Engineer: The target is the FeS assembly protein IscX: MSLKWVDVQEIAIQLAESHPEVNPLTVSFPKLRGLVMALPEFDDDPARSGEKVLEAIQTLWIEELD

The starting binder is a nanobody, numbered sequentially along its chain: EVQLVESGGGLVQAGGSLRLFCAASGFTVSDYIIAWLRQAPGKRREWVALILRSGRTLYADSVKDRFTISRDNAKNTVSLQMNSLKPEDTAIYFCARLLRGARALWGQGTQVTVSS

The predicted pose of the binder on its target:
């Protein structure tokens, strides 16, 4: 089972589980990109990490804290 | 029908304080995550603070310990107390209701200008 950039909800869930100490409000997009790419199941082209995808992941990560 | 309206912005000297208000109509603020964001000229919008449905709060590192977000369920408002203001806090401040990874609802914004 592989994660692609478009799987924004599952990515956000895995980030919330694996990085409970990271503040998603302040995480930079370069750091966010790195965290996503380090997820064990992640397998997508790094160049497909557009700004809108990263914004969606960040916002969904915030929502996972609720 | 469903809207957010920001108020309380203005001009303040560095080191000063200001309190912003976000009034909601058409929905109950405690049913949603409500956030403050800000945008300075020529910069991207950035997260400032948010309050979760549970009442838990989260802050951007740059404003932590200076800003406090609060929710008043009786008035159906969310407020942002801003202390120890710096010129770099100058921006238009927006409140937003979050929905499924996107902004569902915005206010028009209120200008905060911090003079040195």

Where does it sit?

Analyst: On a site combining IscX's helical residues, including Thr59, Ile62 and Glu63, with loop residues such as Asn23, Leu25, Leu65 and Asp66. All three binder CDRs take part, along with framework Arg44, Trp47 and Asp61. Every structure and outcome here is a computer prediction, not a measurement.

Engineer: What does L50M do? The binder's Leu50, in CDR2, packs against the target's Leu25 and Ile62.

Analyst: Predicted binding is much weaker, with no reliable pose. Methionine is also hydrophobic, so its longer, unbranched shape may be the problem.

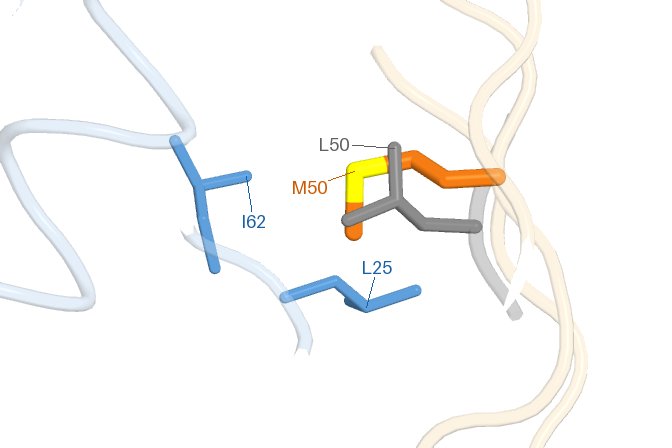
L50M beside the target's Leu25 and Ile62, with the old side chain gray, the new one orange and target residues blue. In every panel, a dashed line is a polar contact in that particular model; some don't hold up in repeat predictions, and the text doesn't count them.

Engineer: And L50Y/L58F/Y59S/L98W? Leu50 and Leu58 share the target's Leu25, Tyr59's backbone hydrogen-bonds to its Asn23, and CDR3's Leu98 grazes its Ile62 and Glu63.

Analyst: This mutant is predicted to destabilize the complex severely, and its placement is uncertain. Three new aromatic rings could crowd the interface, but no single mutation can be blamed.

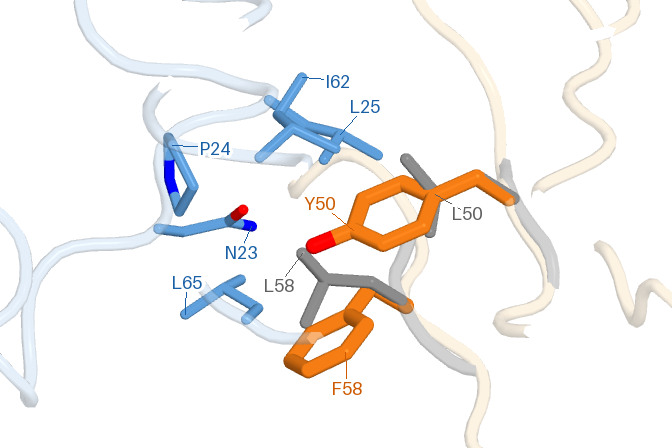
L50Y/L58F laid onto the baseline pose, near the target's Leu25, Ile62 and Leu65.

Engineer: What about Y59F, at the CDR2 residue whose backbone bonds to the target's Asn23?

Analyst: Predicted affinity is higher, making this the baseline. Phe59 keeps the bond, which needs no hydroxyl. The binder's Ser54 gains a backbone hydrogen bond to the target's Asp66, while Trp47 loses its packing on the target's Thr59. The benefit may be indirect.

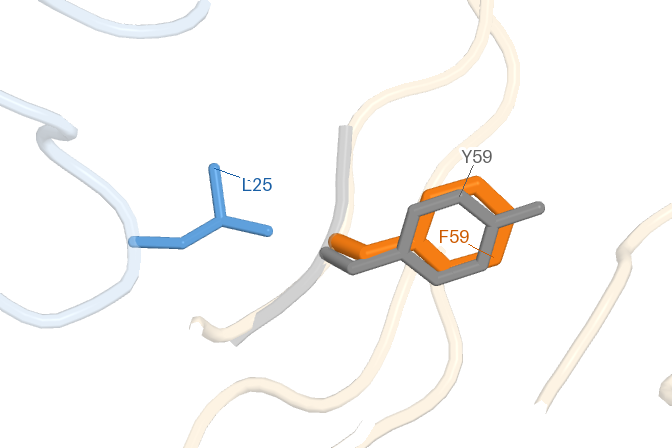
Y59F with the target's Leu25.

Engineer: Take I33W/L58Y/L99E/A102G. CDR1's Ile33 rests on the target's Glu63 and Asp66, and Leu58 on its Leu25 and Leu65. CDR3's Leu99 and Ala102 brush its Glu63, Ala102 also Thr59.

Analyst: Predicted binding is far weaker, and no convincing pose emerges. Added bulk or a new negative charge near Glu63 could be responsible.

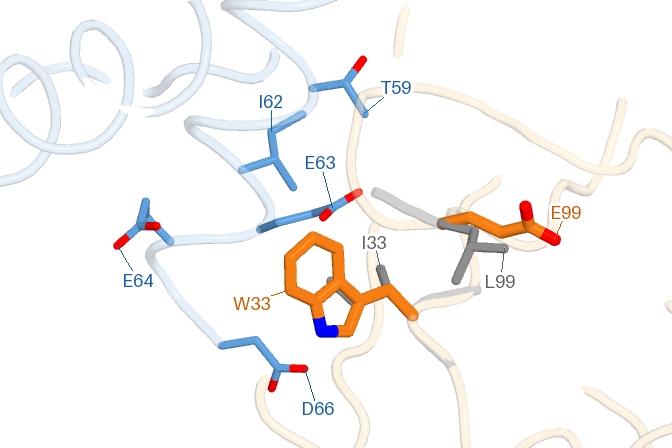
I33W/L99E overlaid on the baseline pose, near the target's Glu63 and Asp66.

Engineer: How does R100G fare? Arg100, in CDR3, hydrogen-bonds through its backbone to the target's Glu63.

Analyst: Predicted affinity is much lower, with no dependable pose. Glycine could make the same bond, so the contacts don't explain it. Perhaps this baseline cannot afford a looser loop.

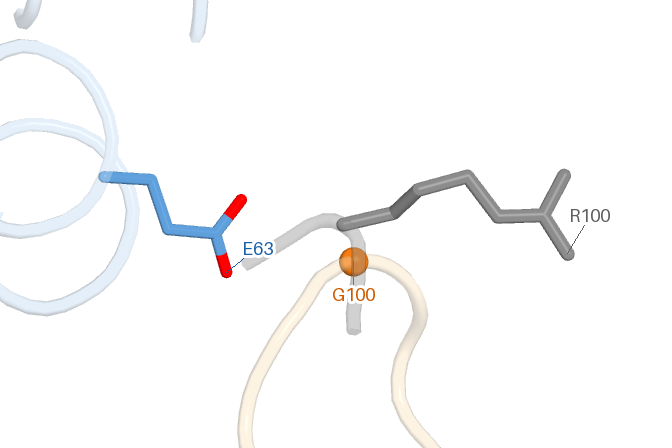
R100G laid onto the baseline pose, with the target's Glu63.

Engineer: And L58H, where the CDR2 leucine packs on the target's Leu25 and Leu65?

Analyst: It is predicted to destabilize the complex greatly, leaving the pose unresolved. In this baseline, a more polar ring may be a poor substitute against two leucines.

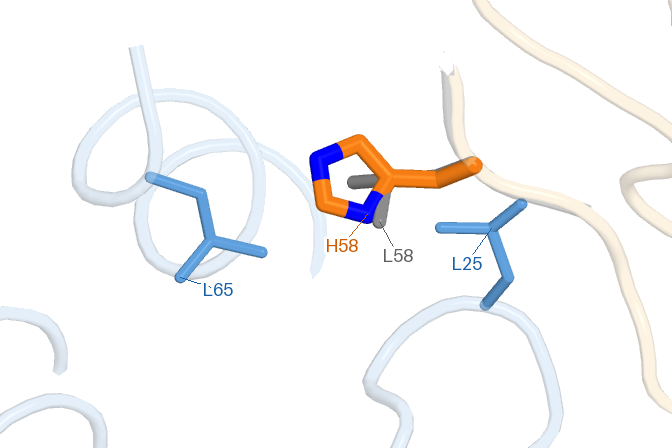
L58H overlaid on the baseline pose, with the target's Leu25 and Leu65.

Engineer: What of R100Y, again replacing the arginine whose backbone bonds to the target's Glu63?

Analyst: Predicted binding is far weaker, without a trustworthy pose. Both small and aromatic replacements fare poorly, so arginine's charge may help this baseline near the acidic target.

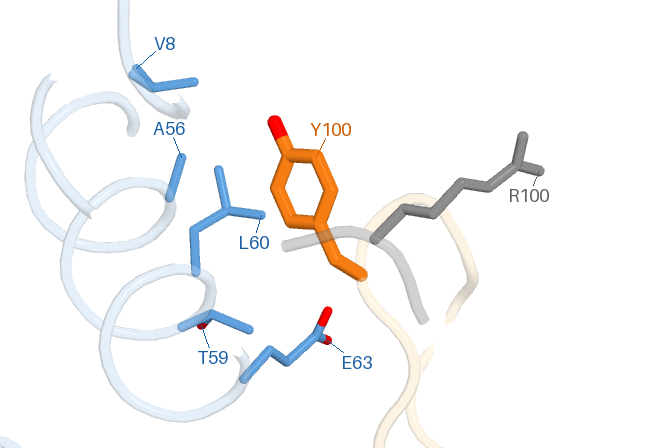
R100Y near the target's Thr59, Leu60 and Glu63.

Engineer: Consider I33K/L58H/F59Y/A104L. Ile33 packs on the target's Glu63 and Asp66, Leu58 on its Leu25 and Leu65, and Phe59's backbone bonds to its Asn23. CDR3's Ala104 makes no lasting contact.

Analyst: Predicted binding is stronger, and all four enter the baseline. Lys33 hydrogen-bonds to the backbone of the target's Glu63 and Leu65, as suits an amine facing carbonyls. His58 and Tyr59 keep their predecessors' contacts, and Leu104 grazes the target's Thr59.

Elsewhere, the binder's Arg56 engages the target's Asp66 and Trp47 regains Thr59, while Leu50 and Leu52 lose packing. No mutation earns the credit alone, but His58 evidently depends on its company.

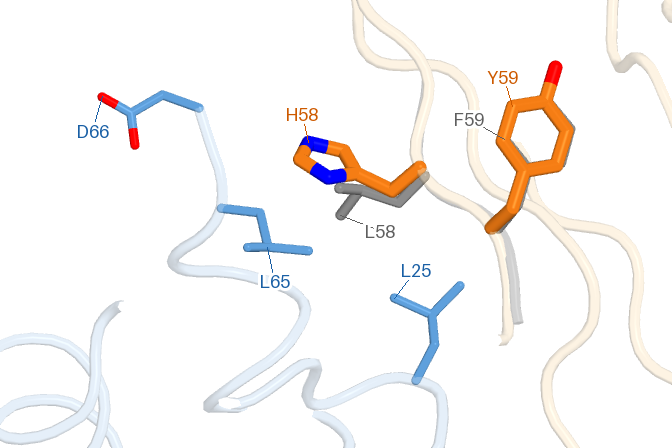
L58H/F59Y with the target's Leu25, Leu65 and Asp66.

Engineer: How about L50I/R56K/G101D/A102L? Leu50 now only skims the target's Leu25, Ile62 and Leu65, and CDR2's Arg56 packs on its Asp66 and bonds to that backbone. Gly101 brushes its Leu60 and Glu63. Ala102 packs on its Ala56, Thr59 and Leu60, with a backbone bond to Glu63.

Analyst: Predicted affinity is lower. Ile50 packs on the target's Leu25, but His58 loses that contact. Lys56 hardly reaches Asp66, Asp101 makes only glancing contacts, and Leu102 keeps the packing without the Glu63 bond. The lost hydrogen bonds plausibly outweigh any added packing.

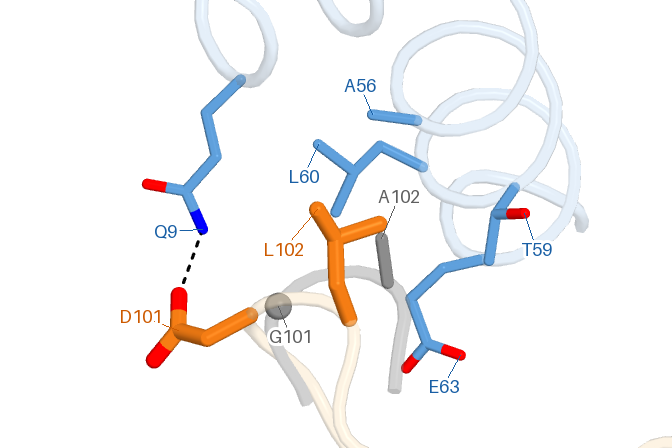
A102L/G101D near the target's Ala56, Thr59, Leu60 and Glu63.

Engineer: And K33E/L50Y/L99I/G101T? Lys33 bonds to the target's backbone at Glu63 and Leu65, while the other three touch IscX only lightly.

Analyst: The complex is predicted to be much less stable, with no settled pose. Glutamate cannot donate lysine's hydrogen bonds and may repel the target's acids, though any of the four could contribute.

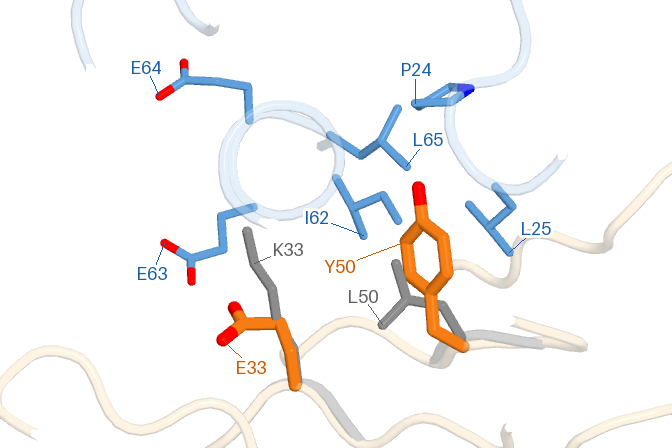
K33E/L50Y laid onto the baseline pose, near the target's Leu25, Ile62 and Glu63.

Engineer: What happens with K33I/L52D/H58L/A102G? Lys33 holds the target's backbone, CDR2's Leu52 packs on its Asp66, His58 on its Leu25 and Leu65, and Ala102 on its helix.

Analyst: Predicted binding is far weaker, and the pose is uncertain. Possible causes include losing Lys33's amine, losing Ala102's methyl and placing an acid beside the target's Asp66.

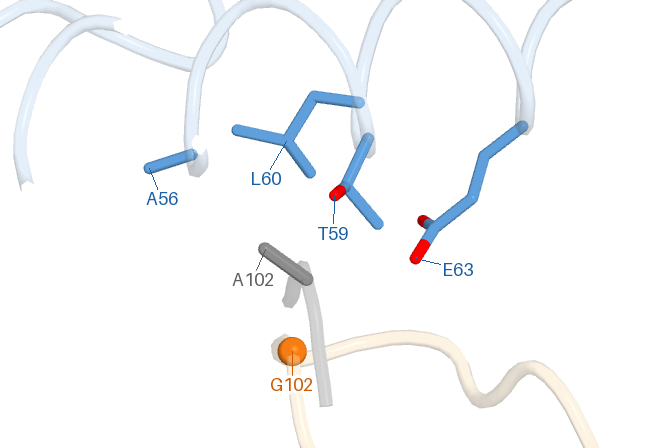
A102G overlaid on the baseline pose, with the target's Ala56, Thr59, Leu60 and Glu63.

Engineer: What does R100G do in this baseline, where Arg100 just brushes the target's Glu63?

Analyst: It is predicted to stabilize the complex and is carried forward. Gly100 still only grazes Glu63, but the binder's Gly101 gains a backbone hydrogen bond to it. With Arg100 no longer bonding there, flexibility may now help the loop settle, unlike in the earlier baseline.

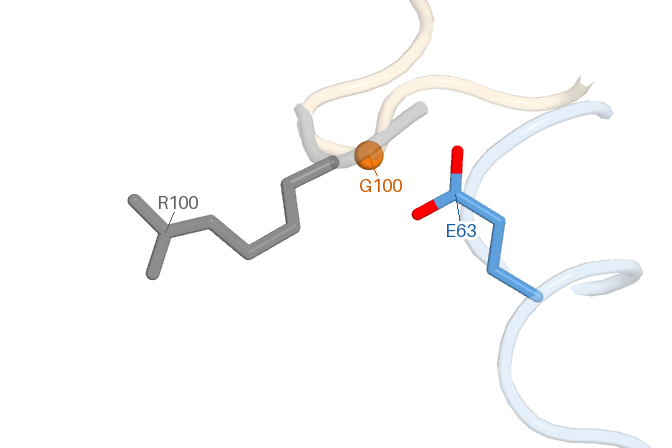
R100G with the target's Glu63.

Engineer: And L99D, at a CDR3 leucine now lacking steady contact with IscX?

Analyst: Predicted affinity is about the same, so the baseline stays. Asp99 grazes the target's Glu63, which gains a salt bridge from Lys33, packing from Leu98 and a backbone bond from Gly100. Gly101 and Ala102 lose their bonds to it, and Ala102 its packing on the target's Thr59. The changes seem to cancel.

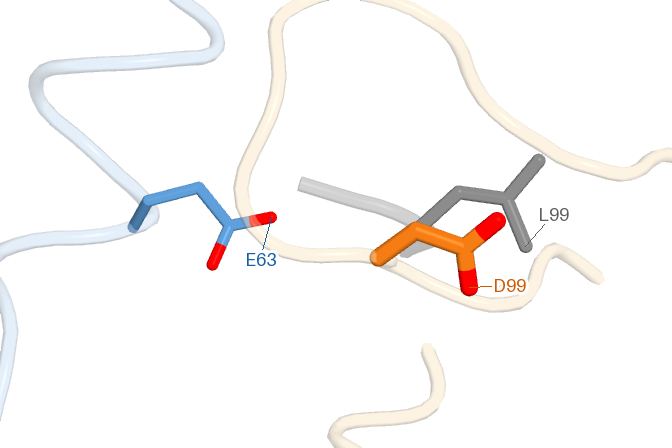
L99D with the target's Glu63.

Engineer: What about L104Y? Leu104 lightly touches the target's Thr59.

Analyst: Predicted binding is much weaker. The pose shifts, and Tyr104 finds no stable contact. The larger ring may not fit the previous arrangement.

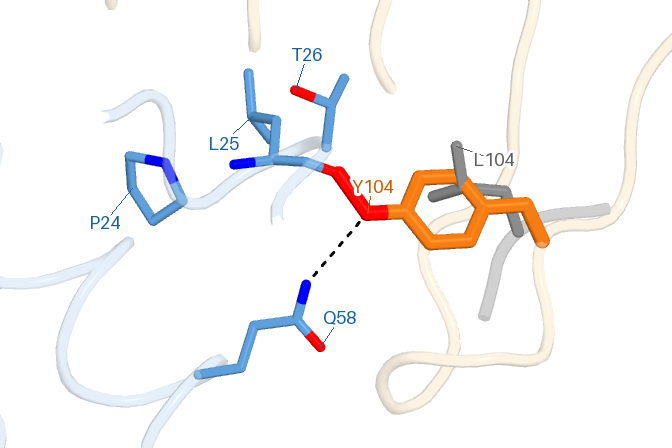
L104Y with the old binder laid onto the new pose, near the target's Leu25, Thr26 and Gln58.

Engineer: How does G101N fare, given Gly101's backbone bond to the target's Glu63?

Analyst: Predicted binding is essentially unchanged, and Gly101 stays. Asn101 makes the same bond, suggesting room for a modest neutral side chain.

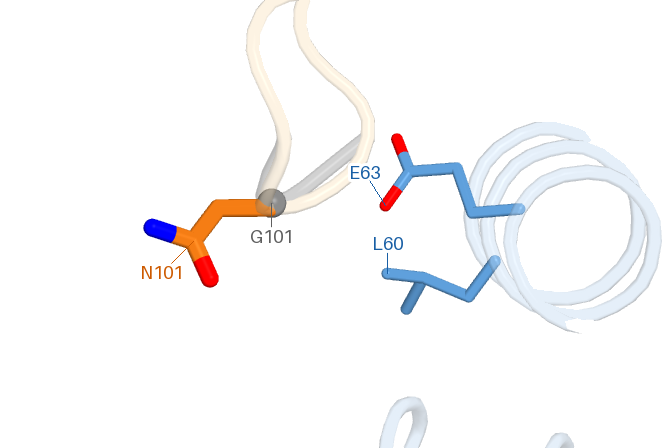
G101N with the target's Leu60 and Glu63.

Engineer: Take K33Y/R56S/H58F/G101Y. Lys33 and Gly101 hydrogen-bond to the target's Glu63. Arg56 and His58 both bond to its Asp66 backbone, with His58 also packing on its Leu25 and Leu65.

Analyst: These are predicted to destabilize the complex sharply, leaving no credible pose. Phenylalanine cannot donate histidine's bond and serine lacks arginine's reach, so the hold on Asp66 may fail, though the tyrosines could also matter.

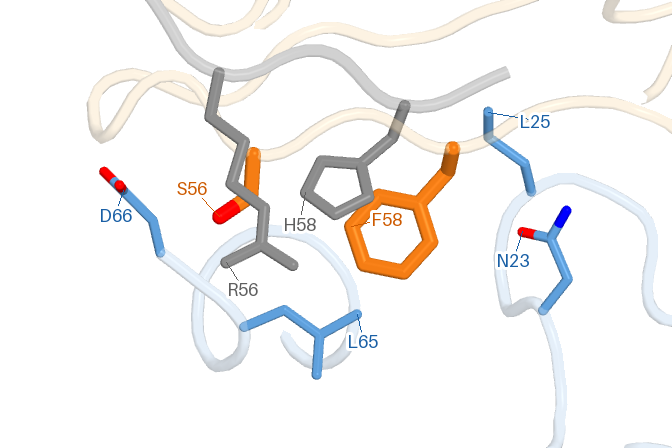
H58F/R56S near the target's Leu25, Leu65 and Asp66.

Engineer: And L98M, where leucine skims the target's Ile62 and Glu63?

Analyst: Predicted affinity hardly moves, so Leu98 remains. Met98 packs on both residues, but that extra contact apparently adds little.

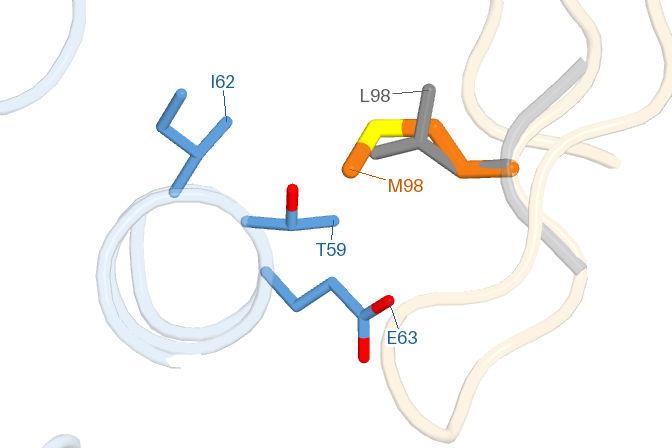
L98M with the target's Thr59, Ile62 and Glu63.

Engineer: What of K33L/H58L/G100R/A102G? Lys33 and His58 bond to the target's backbone at Glu63 and Asp66 respectively, Gly100 grazes its Glu63, and Ala102 packs on its helix and bonds to Glu63.

Analyst: Predicted affinity is far lower. Leu33 packs on the target's Asp66 and Leu58 on its Asn23 and Leu25, but neither hydrogen-bonds. Arg100 and Gly102 make only light contact. The binder's Arg53 gains a salt bridge to Asp66, while Arg56 lets go of it and Asp61 loses its bond to Asn23. The new contacts probably cannot replace that polar network.

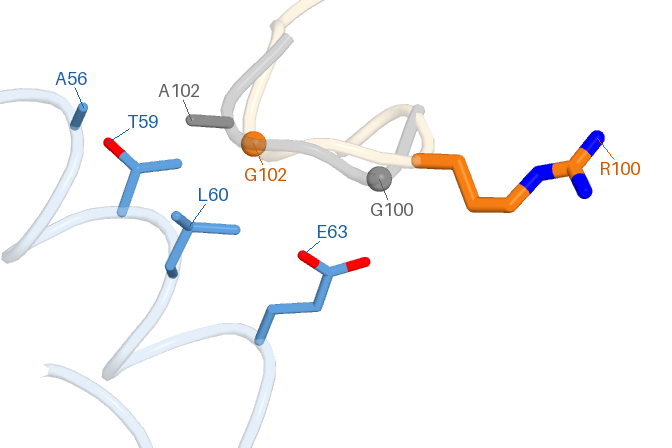
A102G/G100R near the target's Ala56, Thr59, Leu60 and Glu63.

Engineer: Which design is best overall?

Analyst: The one carrying I33K/L58H/R100G/A104L, with a confidently modelled interface and much stronger predicted binding than the start: EVQLVESGGGLVQAGGSLRLFCAASGFTVSDYKIAWLRQAPGKRREWVALILRSGRTHYADSVKDRFTISRDNAKNTVSLQMNSLKPEDTAIYFCARLLGGARLLWGQGTQVTVSS

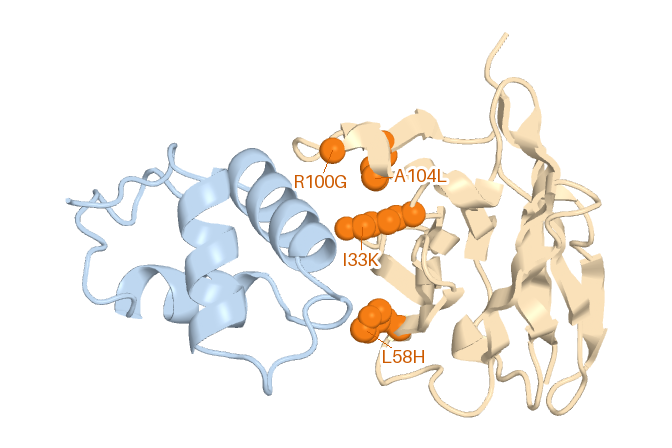
The final complex, with the target pale blue, the binder pale orange and side chains that differ from the start as orange spheres.

Engineer: So what does IscX want from a binder?

Analyst: The predictions favor hydrogen-bond donors around its acidic end: binder Lys33 to the Glu63 backbone, Arg56 and His58 to the Asp66 backbone, and the backbones of Gly101 and Ala102 to Glu63. The binder's Tyr59 and Asp61 hold the target's Asn23, and Asp61 also its Thr26.

Packing completes the interface. Binder Trp47 covers the target's Leu25, Thr59 and Ile62, His58 its Leu25 and Leu65, Arg44 its Phe29, and small Ala102 its Ala56, Thr59 and Leu60.

The predictions disfavor methionine at binder position 50, tyrosine at 104, and combinations that strip the donors at 33, 56 or 58 or alter Ala102, although those changes are never isolated. Positions 98, 99 and 101 tolerate some variation. His58 and Gly100 each hurt in one baseline yet belong to the best design, so a mutation has to be judged with its neighbors.